The starting design was an antibody Fv directed against a bacterial regulator of nucleoside diphosphate kinase.

Target: MAPHSNPIVLTEFDRDRLARLLEALRARPGGDSPNLEALEIEIERADVVKPADIPPNVVTMNSRVELVDLDTEERLCVTVVFPGNADVKSGRISVLAPMGLALLGCREADEVEWPTPSRTRRLRIERIAYQPEASGRFDL

Starting design: VH: EVQLVQSGAEVKKPGSSVKVSCKASGYTITLSYLHWVRQAPGQGLEWIGEIDPRKGETKYNQKFKDRATLTVDKSTSTAYMELSSLRSEDTAVYYCAREELLLMSDFLAVWGQGTLVTVSS VL: DIQMTQSPSSVSASVGDRVTITCKASQSSGNYLAWYQQKPGKSPKLLIYKAGGLQSGVPSRFSDSGSGTDFTLTISSLQPEDFATYFCQQADPSSYTFGGGTKVEIK

Structure prediction before any mutation:
């Protein structure tokens, strides 16, 4: 699945780490998961930049993102993380989870849509509360 | 943590109504799509309906649409399910449950503790 | 409405066994299916799901498979905490239908 119509923007650092993640997970049971395939497609088509050149309004790995559901006005704050750091209770969402796949590489003010059987959910990225690169952290 | 806390057990006579409450507690989201599901003793789960807490829009299982009413009081973060014209077959545990936006699905991640409604003459 | 047929209605098994539970929809509604676990006296707990072909998480001893109308929950090595009743649920535009349940009991 390719959740975005246009290529997303990734840092070289994120692109390389995500590629290693995919390689490692494909060698394990469940390595033919559609989630892995979806991430691979996005990485392959991504516009890759140096970490210092990533726009501060782009969701990168370990970015903290404030969202609003446009239908219910429910607000969320989530961090997009590598699977080993996932903790749904604290809002740390694996990049391989559906929400992580949808958010990676999005910009502030972007709307993310996904259909469910009962409705089409619409979220808006209100603010990137923390982007490692914008804070001078090129190692996260 | 986010919890859904339901009102206590009720004993009702046939033909009457019951109104079960479901209050969100915790620091996080109080306005998510809410569902009601019941479980008769020794039986499976039966979906009653859902409510959009912002708009008040409802969707009902056809079986219940003439008898069930779902509402939300935004000021108290409390949802209600009213079931009228009660019959002995309506004896069940009634659950409220909510969707979790993080899961990007319609599925029910957080459940109330359940409210036993007993209908007997 | 879509009917969900779940089988078996019960299974007796020992710790360490592989347990397979099936759920069959009367018609295809896409790949929106969830499995819930319920212990006596407790509320159901969402266990695992598929949403539009994407799975809810990384592999564990609980896995789901299938698509269209035929879905399977597999417990690869049954643990003491897994003795419970399991329900499938599909999401459908007109309603949300649950399977009849499968009780997994100690042998």
């Amino acid at each position: 699945m390719a959740p975005h119509s246009n290529p997303i923007v990734l840092t070289e650092f994120d692109r390389d780490r995500l590629a290693r993640l995919l390689e490692a997970l494909r060698a394990r049971p469940g390595g033919d998961s559609p989630n892995l395939e979806a991430l691979e497609i996005e990485i392959e088509r991504a516009d890759v930049v140096k970490p210092a050149d990533i726009p501060p309004n782009v969701v990168t790995m370990n970015s903290r993102v404030e969202l609003v559901d446009l239908d219910t006005e429910e607000r969320l704050c989530v961090t997009v993380v590598f699977p080993g750091n996932a903790d749904v209770k604290s809002g740390r969402i694996s990049v391989l989870a559906p929400m992580g796949l949808a958010l990676l590489g999005c910009r502030e003010a972007d709307e993310v849509e996904w259909p469910t059987p009962s409705r089409t959910r619409r979220l808006r990225i209100e603010r990137i509360a923390y982007q490692p690169e914008a804070s001078g952290r090129f190692d996260l | 943590e986010v919890q859904l806390v339901q009102s206590g057990a009720e004993v009702k006579k046939p033909g009457s109504s019951v109104k079960v409450s479901c209050k969100a507690s915790g620091y996080t989201i109080t306005l998510s799509y809410l569902h009601w599901v019941r479980q008769a003793p020794g039986q499976g789960l039966e979906w009653i309906g859902e409510i959009d807490p912002r708009k008040g829009e409802t969707k009902y299982n056809q079986k219940f649409k003439d008898r069930a009413t779902l509402t939300v009081d935004k000021s108290t973060s409390t949802a209600y399910m009213e079931l009228s014209s009660l019959r002995s077959e309506d004896t069940a545990v009634y659950y409220c449950a909510r969707e979790e936006l993080l899961l990007m699905s319609d599925f029910l991640a957080v459940w109330g503790q359940g409210t036993l409604v007993t209908v007997s003459s | 409405d879509i009917q969900m047929t779940q089988s078996p209605s019960s299974v007796s098994a020992s710790v360490g066994d592989r347990v397979t539970i099936t759920c069959k929809a009367s018609q295809s509604s896409g790949n929106y299916l969830a499995w819930y676990q319920q212990k006596p006296g407790k509320s159901p707990k969402l266990l695992i799901y598929k949403a539009g072909g994407l799975q809810s998480g990384v592999p564990s001893r609980f896995s789901d498979s299938g698509s269209g109308t035929d879905f399977t929950l597999t417990i690869s090595s049954l643990q003491p905490e897994d003795f419970a009743t399991y329900f499938c649920q599909q999401a459908d535009p007109s309603s949300y239908t649950f399977g009849g349940g499968t009780k997994v009991e100690i042998k």

Binder residues are marked HC (heavy chain) or LC (light chain) and numbered sequentially along each chain; unmarked residues belong to the target. All structures and outcomes were computed, and none was checked by experiment.

The third heavy-chain loop laid HC Leu101, HC Leu102 and HC Met104 across a hydrophobic patch including Leu76, Ile93, Met99 and Trp114. HC Glu50, HC Glu99 and HC Asp106 formed salt bridges with Arg119, while the light chain gathered around Pro117. Each step modified the best design so far, called the template.

## Step 1: HC 33

Changing HC tyrosine 33 to glutamate had a detrimental effect on predicted affinity. The ring had rested against Thr72, Arg119 and Arg121, whereas the variant could not be placed reliably. An extra negative charge apparently could not replace aromatic packing, even beside arginines.

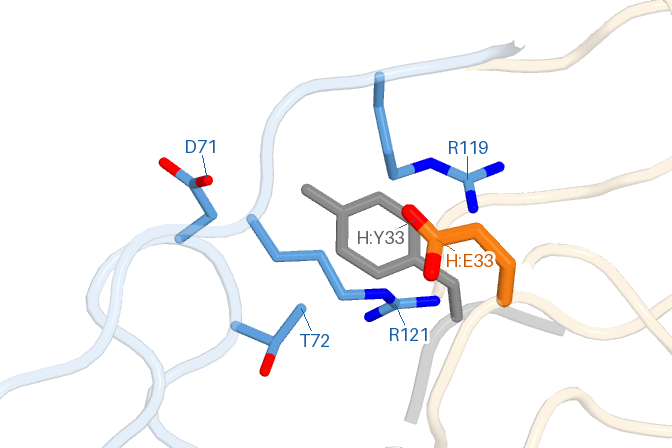
HC tyrosine 33 (gray) to glutamate (orange), with target Thr72, Arg119 and Arg121 in blue. These views use one predicted model apiece and draw its polar contacts as dashes; the discussion ignores those that don't recur across predictions.

## Step 2: HC 31, LC 92

With HC leucine 31 to asparagine and LC aspartate 92 to serine, predicted affinity improved. HC Asn31 hydrogen-bonded to Thr72 and packed against Glu74, both of which leucine had only grazed. LC 92 remained peripheral. Their contributions were not separated, and both entered the template.

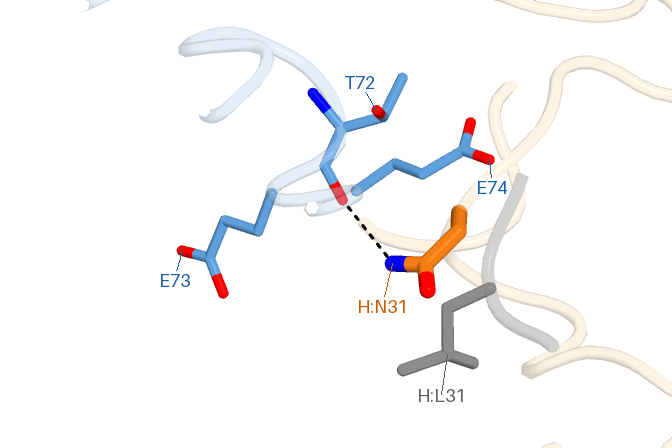
HC leucine 31 to asparagine, beside target Thr72, Glu73 and Glu74.

## Step 3: HC 105

When the binder carried HC serine 105 to histidine, its expected affinity fell sharply. Serine's backbone hydrogen bond to Arg121 gave way to glancing contacts, and HC Asn31 lost a bond to Thr72. The larger ring may have disturbed the loop.

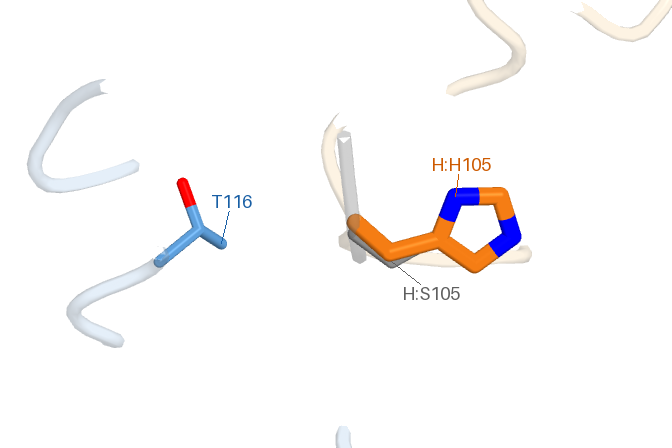
HC serine 105 to histidine, near target Thr116.

## Step 4: HC 102 and 104, LC 93

The variant combining HC leucine 102 to glutamate, HC methionine 104 to leucine and LC proline 93 to glutamate was predicted to bind better. Both heavy-chain positions kept their packing, adding Val88 and Arg121 respectively. LC Glu93 hydrogen-bonded to Pro117, backbone to backbone, plausibly using the amide hydrogen that proline lacks. All three were retained.

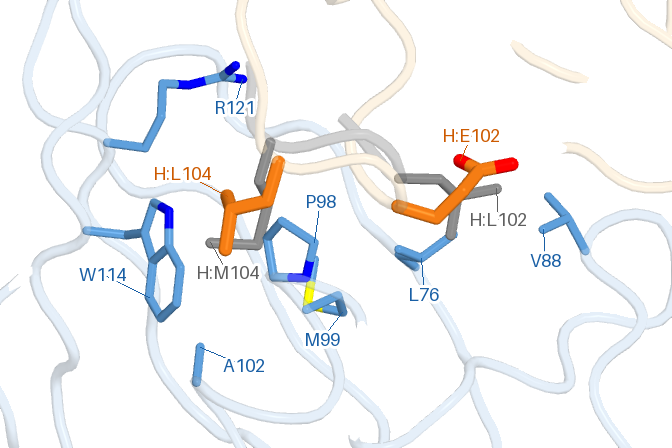
HC methionine 104 to leucine and leucine 102 to glutamate, among target Leu76, Val88, Met99 and Trp114.

## Step 5: LC 32, 49 and 96

The joint effect of LC tyrosine 32 to tryptophan, LC tyrosine 49 to arginine and LC tyrosine 96 to proline on computed affinity was severely detrimental. These tyrosines had engaged Trp114 and Pro117, Pro98, and Ser118, respectively. No dependable binding geometry emerged to show which loss mattered.

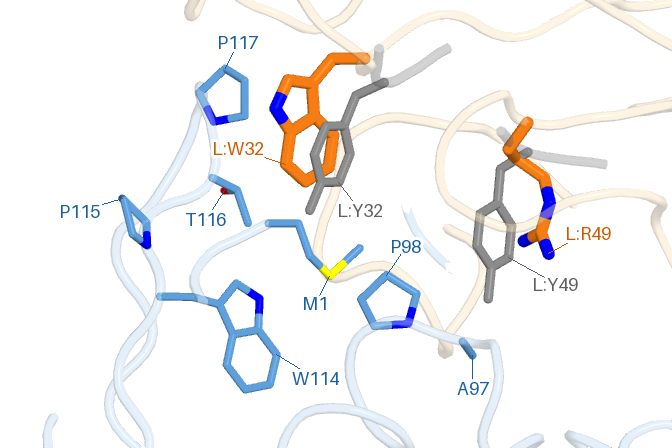
LC tyrosine 32 to tryptophan and tyrosine 49 to arginine, near target Pro98, Trp114 and Pro117.

## Step 6: HC 59

With HC lysine 59 to histidine, predicted affinity was badly compromised. Lysine had hydrogen-bonded to the Ser118 backbone despite the nearby positive charge of Arg119. Histidine may have lacked the reach, although the variant's placement was too uncertain to tell.

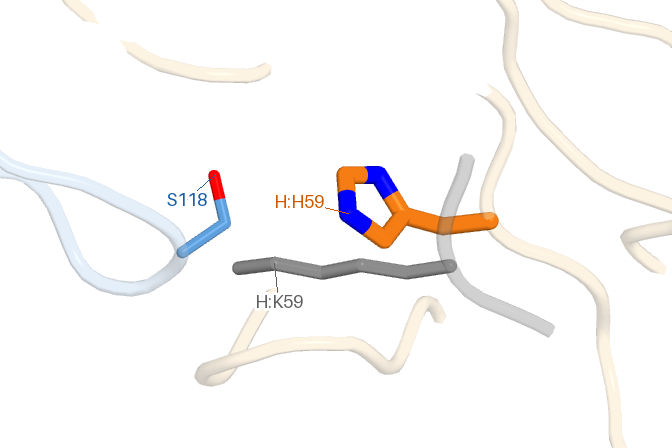
HC lysine 59 to histidine, beside target Ser118.

## Step 7: HC 33 and 105, LC 56

When the binder carried HC tyrosine 33 to phenylalanine, HC serine 105 to glycine and LC serine 56 to leucine, modelled affinity fell. HC Phe33 lost packing against Arg121, while HC Gly105 gained a backbone bond to it. LC 56 exchanged Val88 for Ala97, and LC Tyr96 released Ser118. New light-chain contacts around Asn35 apparently did not compensate.

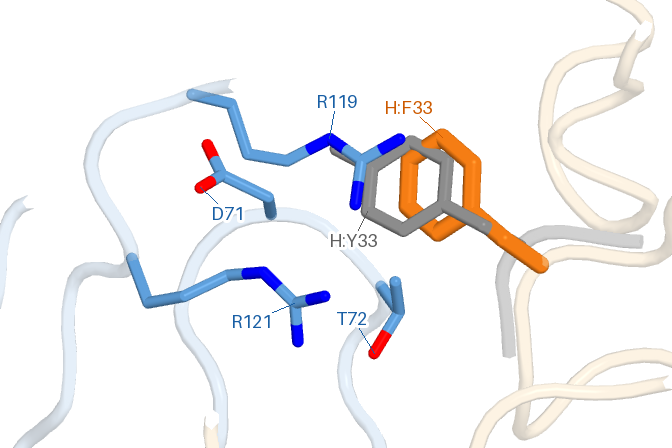
HC tyrosine 33 to phenylalanine, with target Thr72, Arg119 and Arg121.

## Step 8: HC 33 and 99, LC 49

The variant with HC tyrosine 33 to phenylalanine, HC glutamate 99 to arginine and LC tyrosine 49 to aspartate was predicted to bind far worse and had no trustworthy pose. HC Glu99 had paired with Arg119 and Arg121, making repulsion a likely factor, though the tyrosines' packing was also at stake.

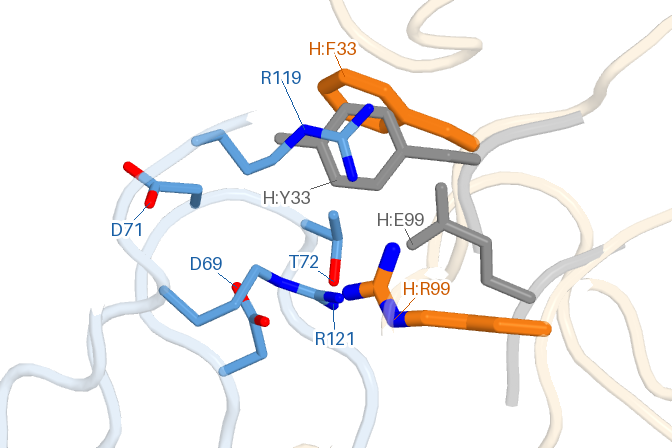
HC tyrosine 33 to phenylalanine and glutamate 99 to arginine, overlaid on the earlier pose near target Arg119 and Arg121.

## Step 9: HC 52

Changing HC aspartate 52 to leucine benefited predicted affinity. Aspartate had merely brushed Thr72; leucine packed against Asp71, probably suiting this acidic loop better because it is uncharged. The binder shifted, gaining a salt bridge from HC Lys55 to Asp71 while surrendering some Glu74 contacts. This variant became the template.

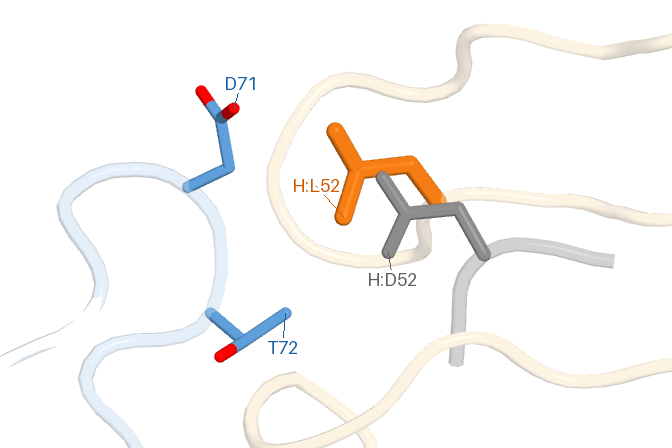
HC aspartate 52 to leucine, beside target Asp71 and Thr72.

## Step 10: HC 31 and 101, LC 92

With HC asparagine 31 to serine, HC leucine 101 to phenylalanine and LC serine 92 to aspartate, expected affinity was severely compromised. HC Phe101 lost leucine's packing against Leu76, Trp114 and Arg121, and HC Ser31 lacked the bond to Thr72. LC 92 stayed marginal, while HC Glu99 lost its Arg121 salt bridge.

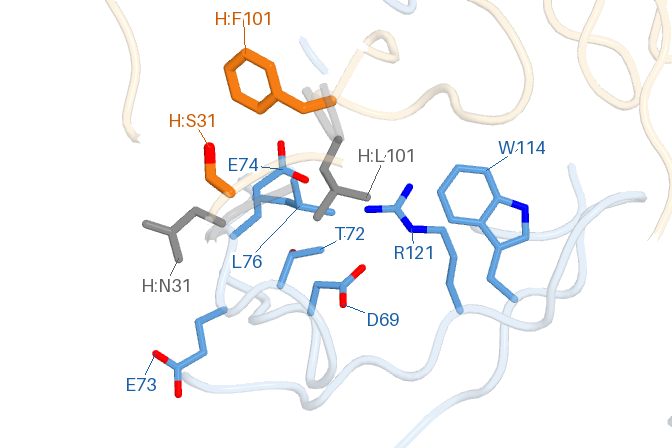
HC leucine 101 to phenylalanine and asparagine 31 to serine, near target Thr72, Glu74, Leu76 and Trp114.

## Step 11: HC 31 and 100

When the binder carried HC asparagine 31 to serine and HC glutamate 100 to aspartate, computed affinity dropped. The hydrogen bond to Thr72 again disappeared, and HC Asp100 set a negative charge close to Glu74. Either could have been responsible.

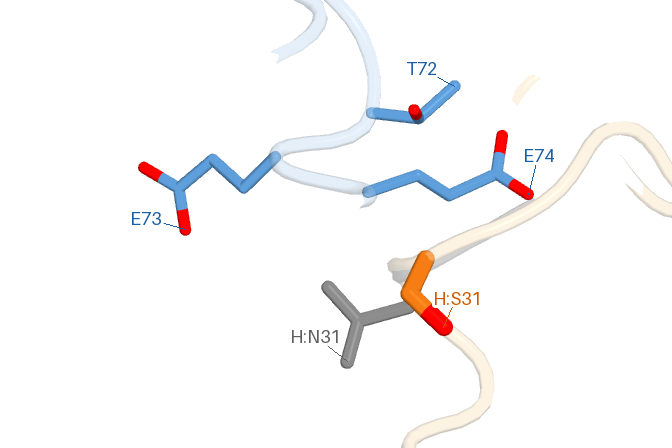
HC asparagine 31 to serine, beside target Thr72, Glu73 and Glu74.

## Step 12: LC 32

The LC tyrosine 32 to tryptophan variant was predicted to bind about as well as the template and was not adopted. Tryptophan kept the Pro117 contact and added Thr116. This tolerance suggested that the loss in step 5 owed more to the other substitutions.

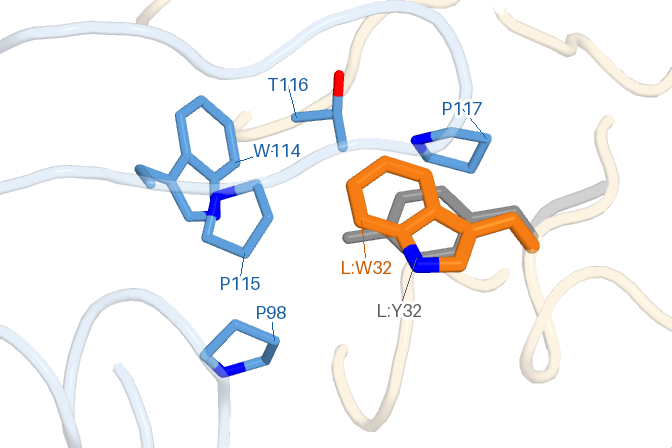
LC tyrosine 32 to tryptophan, near target Trp114, Thr116 and Pro117.

## Step 13: HC 30

Changing HC threonine 30 to tyrosine had essentially no effect on predicted affinity. Threonine had only skimmed Thr72, and tyrosine found no lasting partner, consistent with a position at the rim. The template stood.

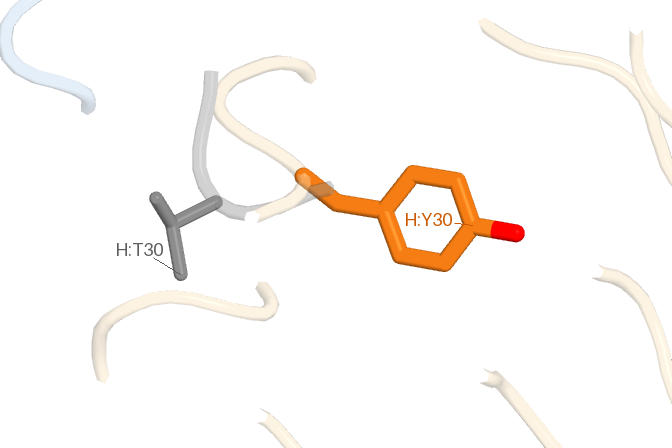
HC threonine 30 to tyrosine, with the old binder overlaid on the new pose and no target residue close enough to draw.

## Step 14: HC 55 and 104, LC 54

With HC lysine 55 to alanine, HC leucine 104 to tyrosine and LC leucine 54 to valine, modelled affinity was greatly compromised. The Asp71 salt bridge vanished, HC Tyr104 met Trp114 instead of Leu76, Ile93 and Met99, and LC Val54 lost Val88 and Ile93. Both charge pairing and hydrophobic burial probably suffered.

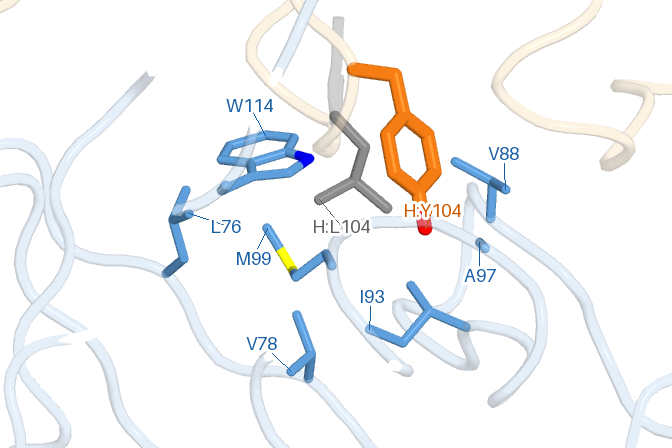
HC leucine 104 to tyrosine, among target Leu76, Ile93, Met99 and Trp114.

## Step 15: HC 100

When the binder carried HC glutamate 100 to leucine, expected affinity rose. Glutamate had grazed Glu74, but leucine made no persistent target contact, so the benefit was presumably indirect. Removing a charge near an acidic surface may have helped HC Leu101 settle against Asp69 and Met99. The substitution was kept.

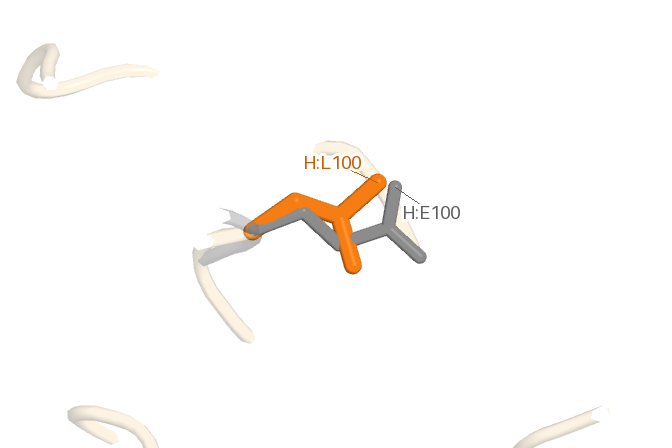
HC glutamate 100 to leucine, with the old binder overlaid on the new pose and no target residue within drawing range.

## Step 16: HC 101, LC 52

The variant with HC leucine 101 to phenylalanine and LC glycine 52 to alanine was predicted to bind far worse. Phenylalanine packed broadly but lost Met99, while neighboring HC Glu102 and HC Leu103 lost Leu76 and Val88. LC Ala52 lacked glycine's faint contacts with Pro34 and Asn35. The ring may have unseated its loop, though it was never tested alone.

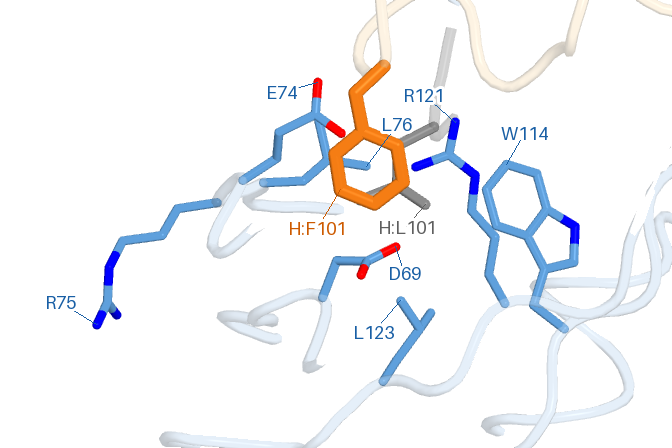
HC leucine 101 to phenylalanine, among target Glu74, Leu76, Trp114 and Arg121.

## What the target favored

The best design came from step 15 and was predicted to bind far better than the start. It carried HC Asn31, Leu52, Leu100, Glu102 and Leu104, with LC Ser92 and Glu93.

Final design: VH: EVQLVQSGAEVKKPGSSVKVSCKASGYTITNSYLHWVRQAPGQGLEWIGEILPRKGETKYNQKFKDRATLTVDKSTSTAYMELSSLRSEDTAVYYCARELLELLSDFLAVWGQGTLVTVSS VL: DIQMTQSPSSVSASVGDRVTITCKASQSSGNYLAWYQQKPGKSPKLLIYKAGGLQSGVPSRFSDSGSGTDFTLTISSLQPEDFATYFCQQASESSYTFGGGTKVEIK

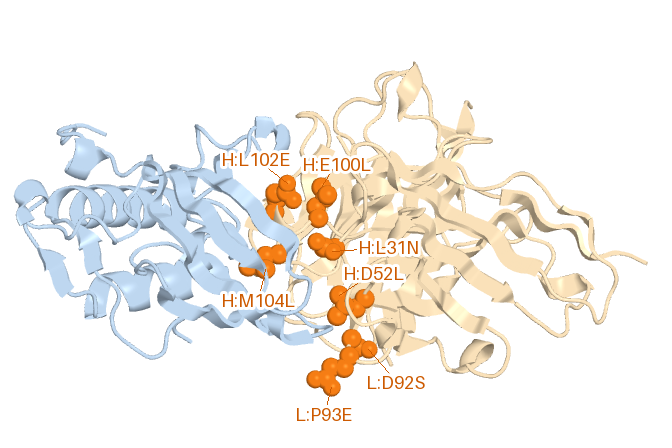
The final complex, with the target pale blue, the binder pale orange and side chains differing from the start as orange spheres.

The predictions favored leucines at HC 101 and 104 against the patch around Leu76, Met99 and Trp114. The target's Arg119 and Arg121 were best served by tyrosine at HC 33 and glutamates at HC 50 and 99. Around Pro117 and Ser118, the preferred design offered hydrogen bonds from HC Lys59, HC Asp106, LC Tyr96 and the LC 93 backbone, with either tyrosine or tryptophan tolerated at LC 32. Toward the acidic stretch from Asp69 to Glu74, the models favored asparagine at HC 31 and leucine over acidic residues at HC 52 and 100, the latter two supported by single substitutions.

The predictions argued against glutamate at HC 33 and histidine at HC 59 or 105. Aromatic rings at HC 101 or 104 and charge reversal at HC 99 also appeared best avoided, although that evidence came only from combined substitutions.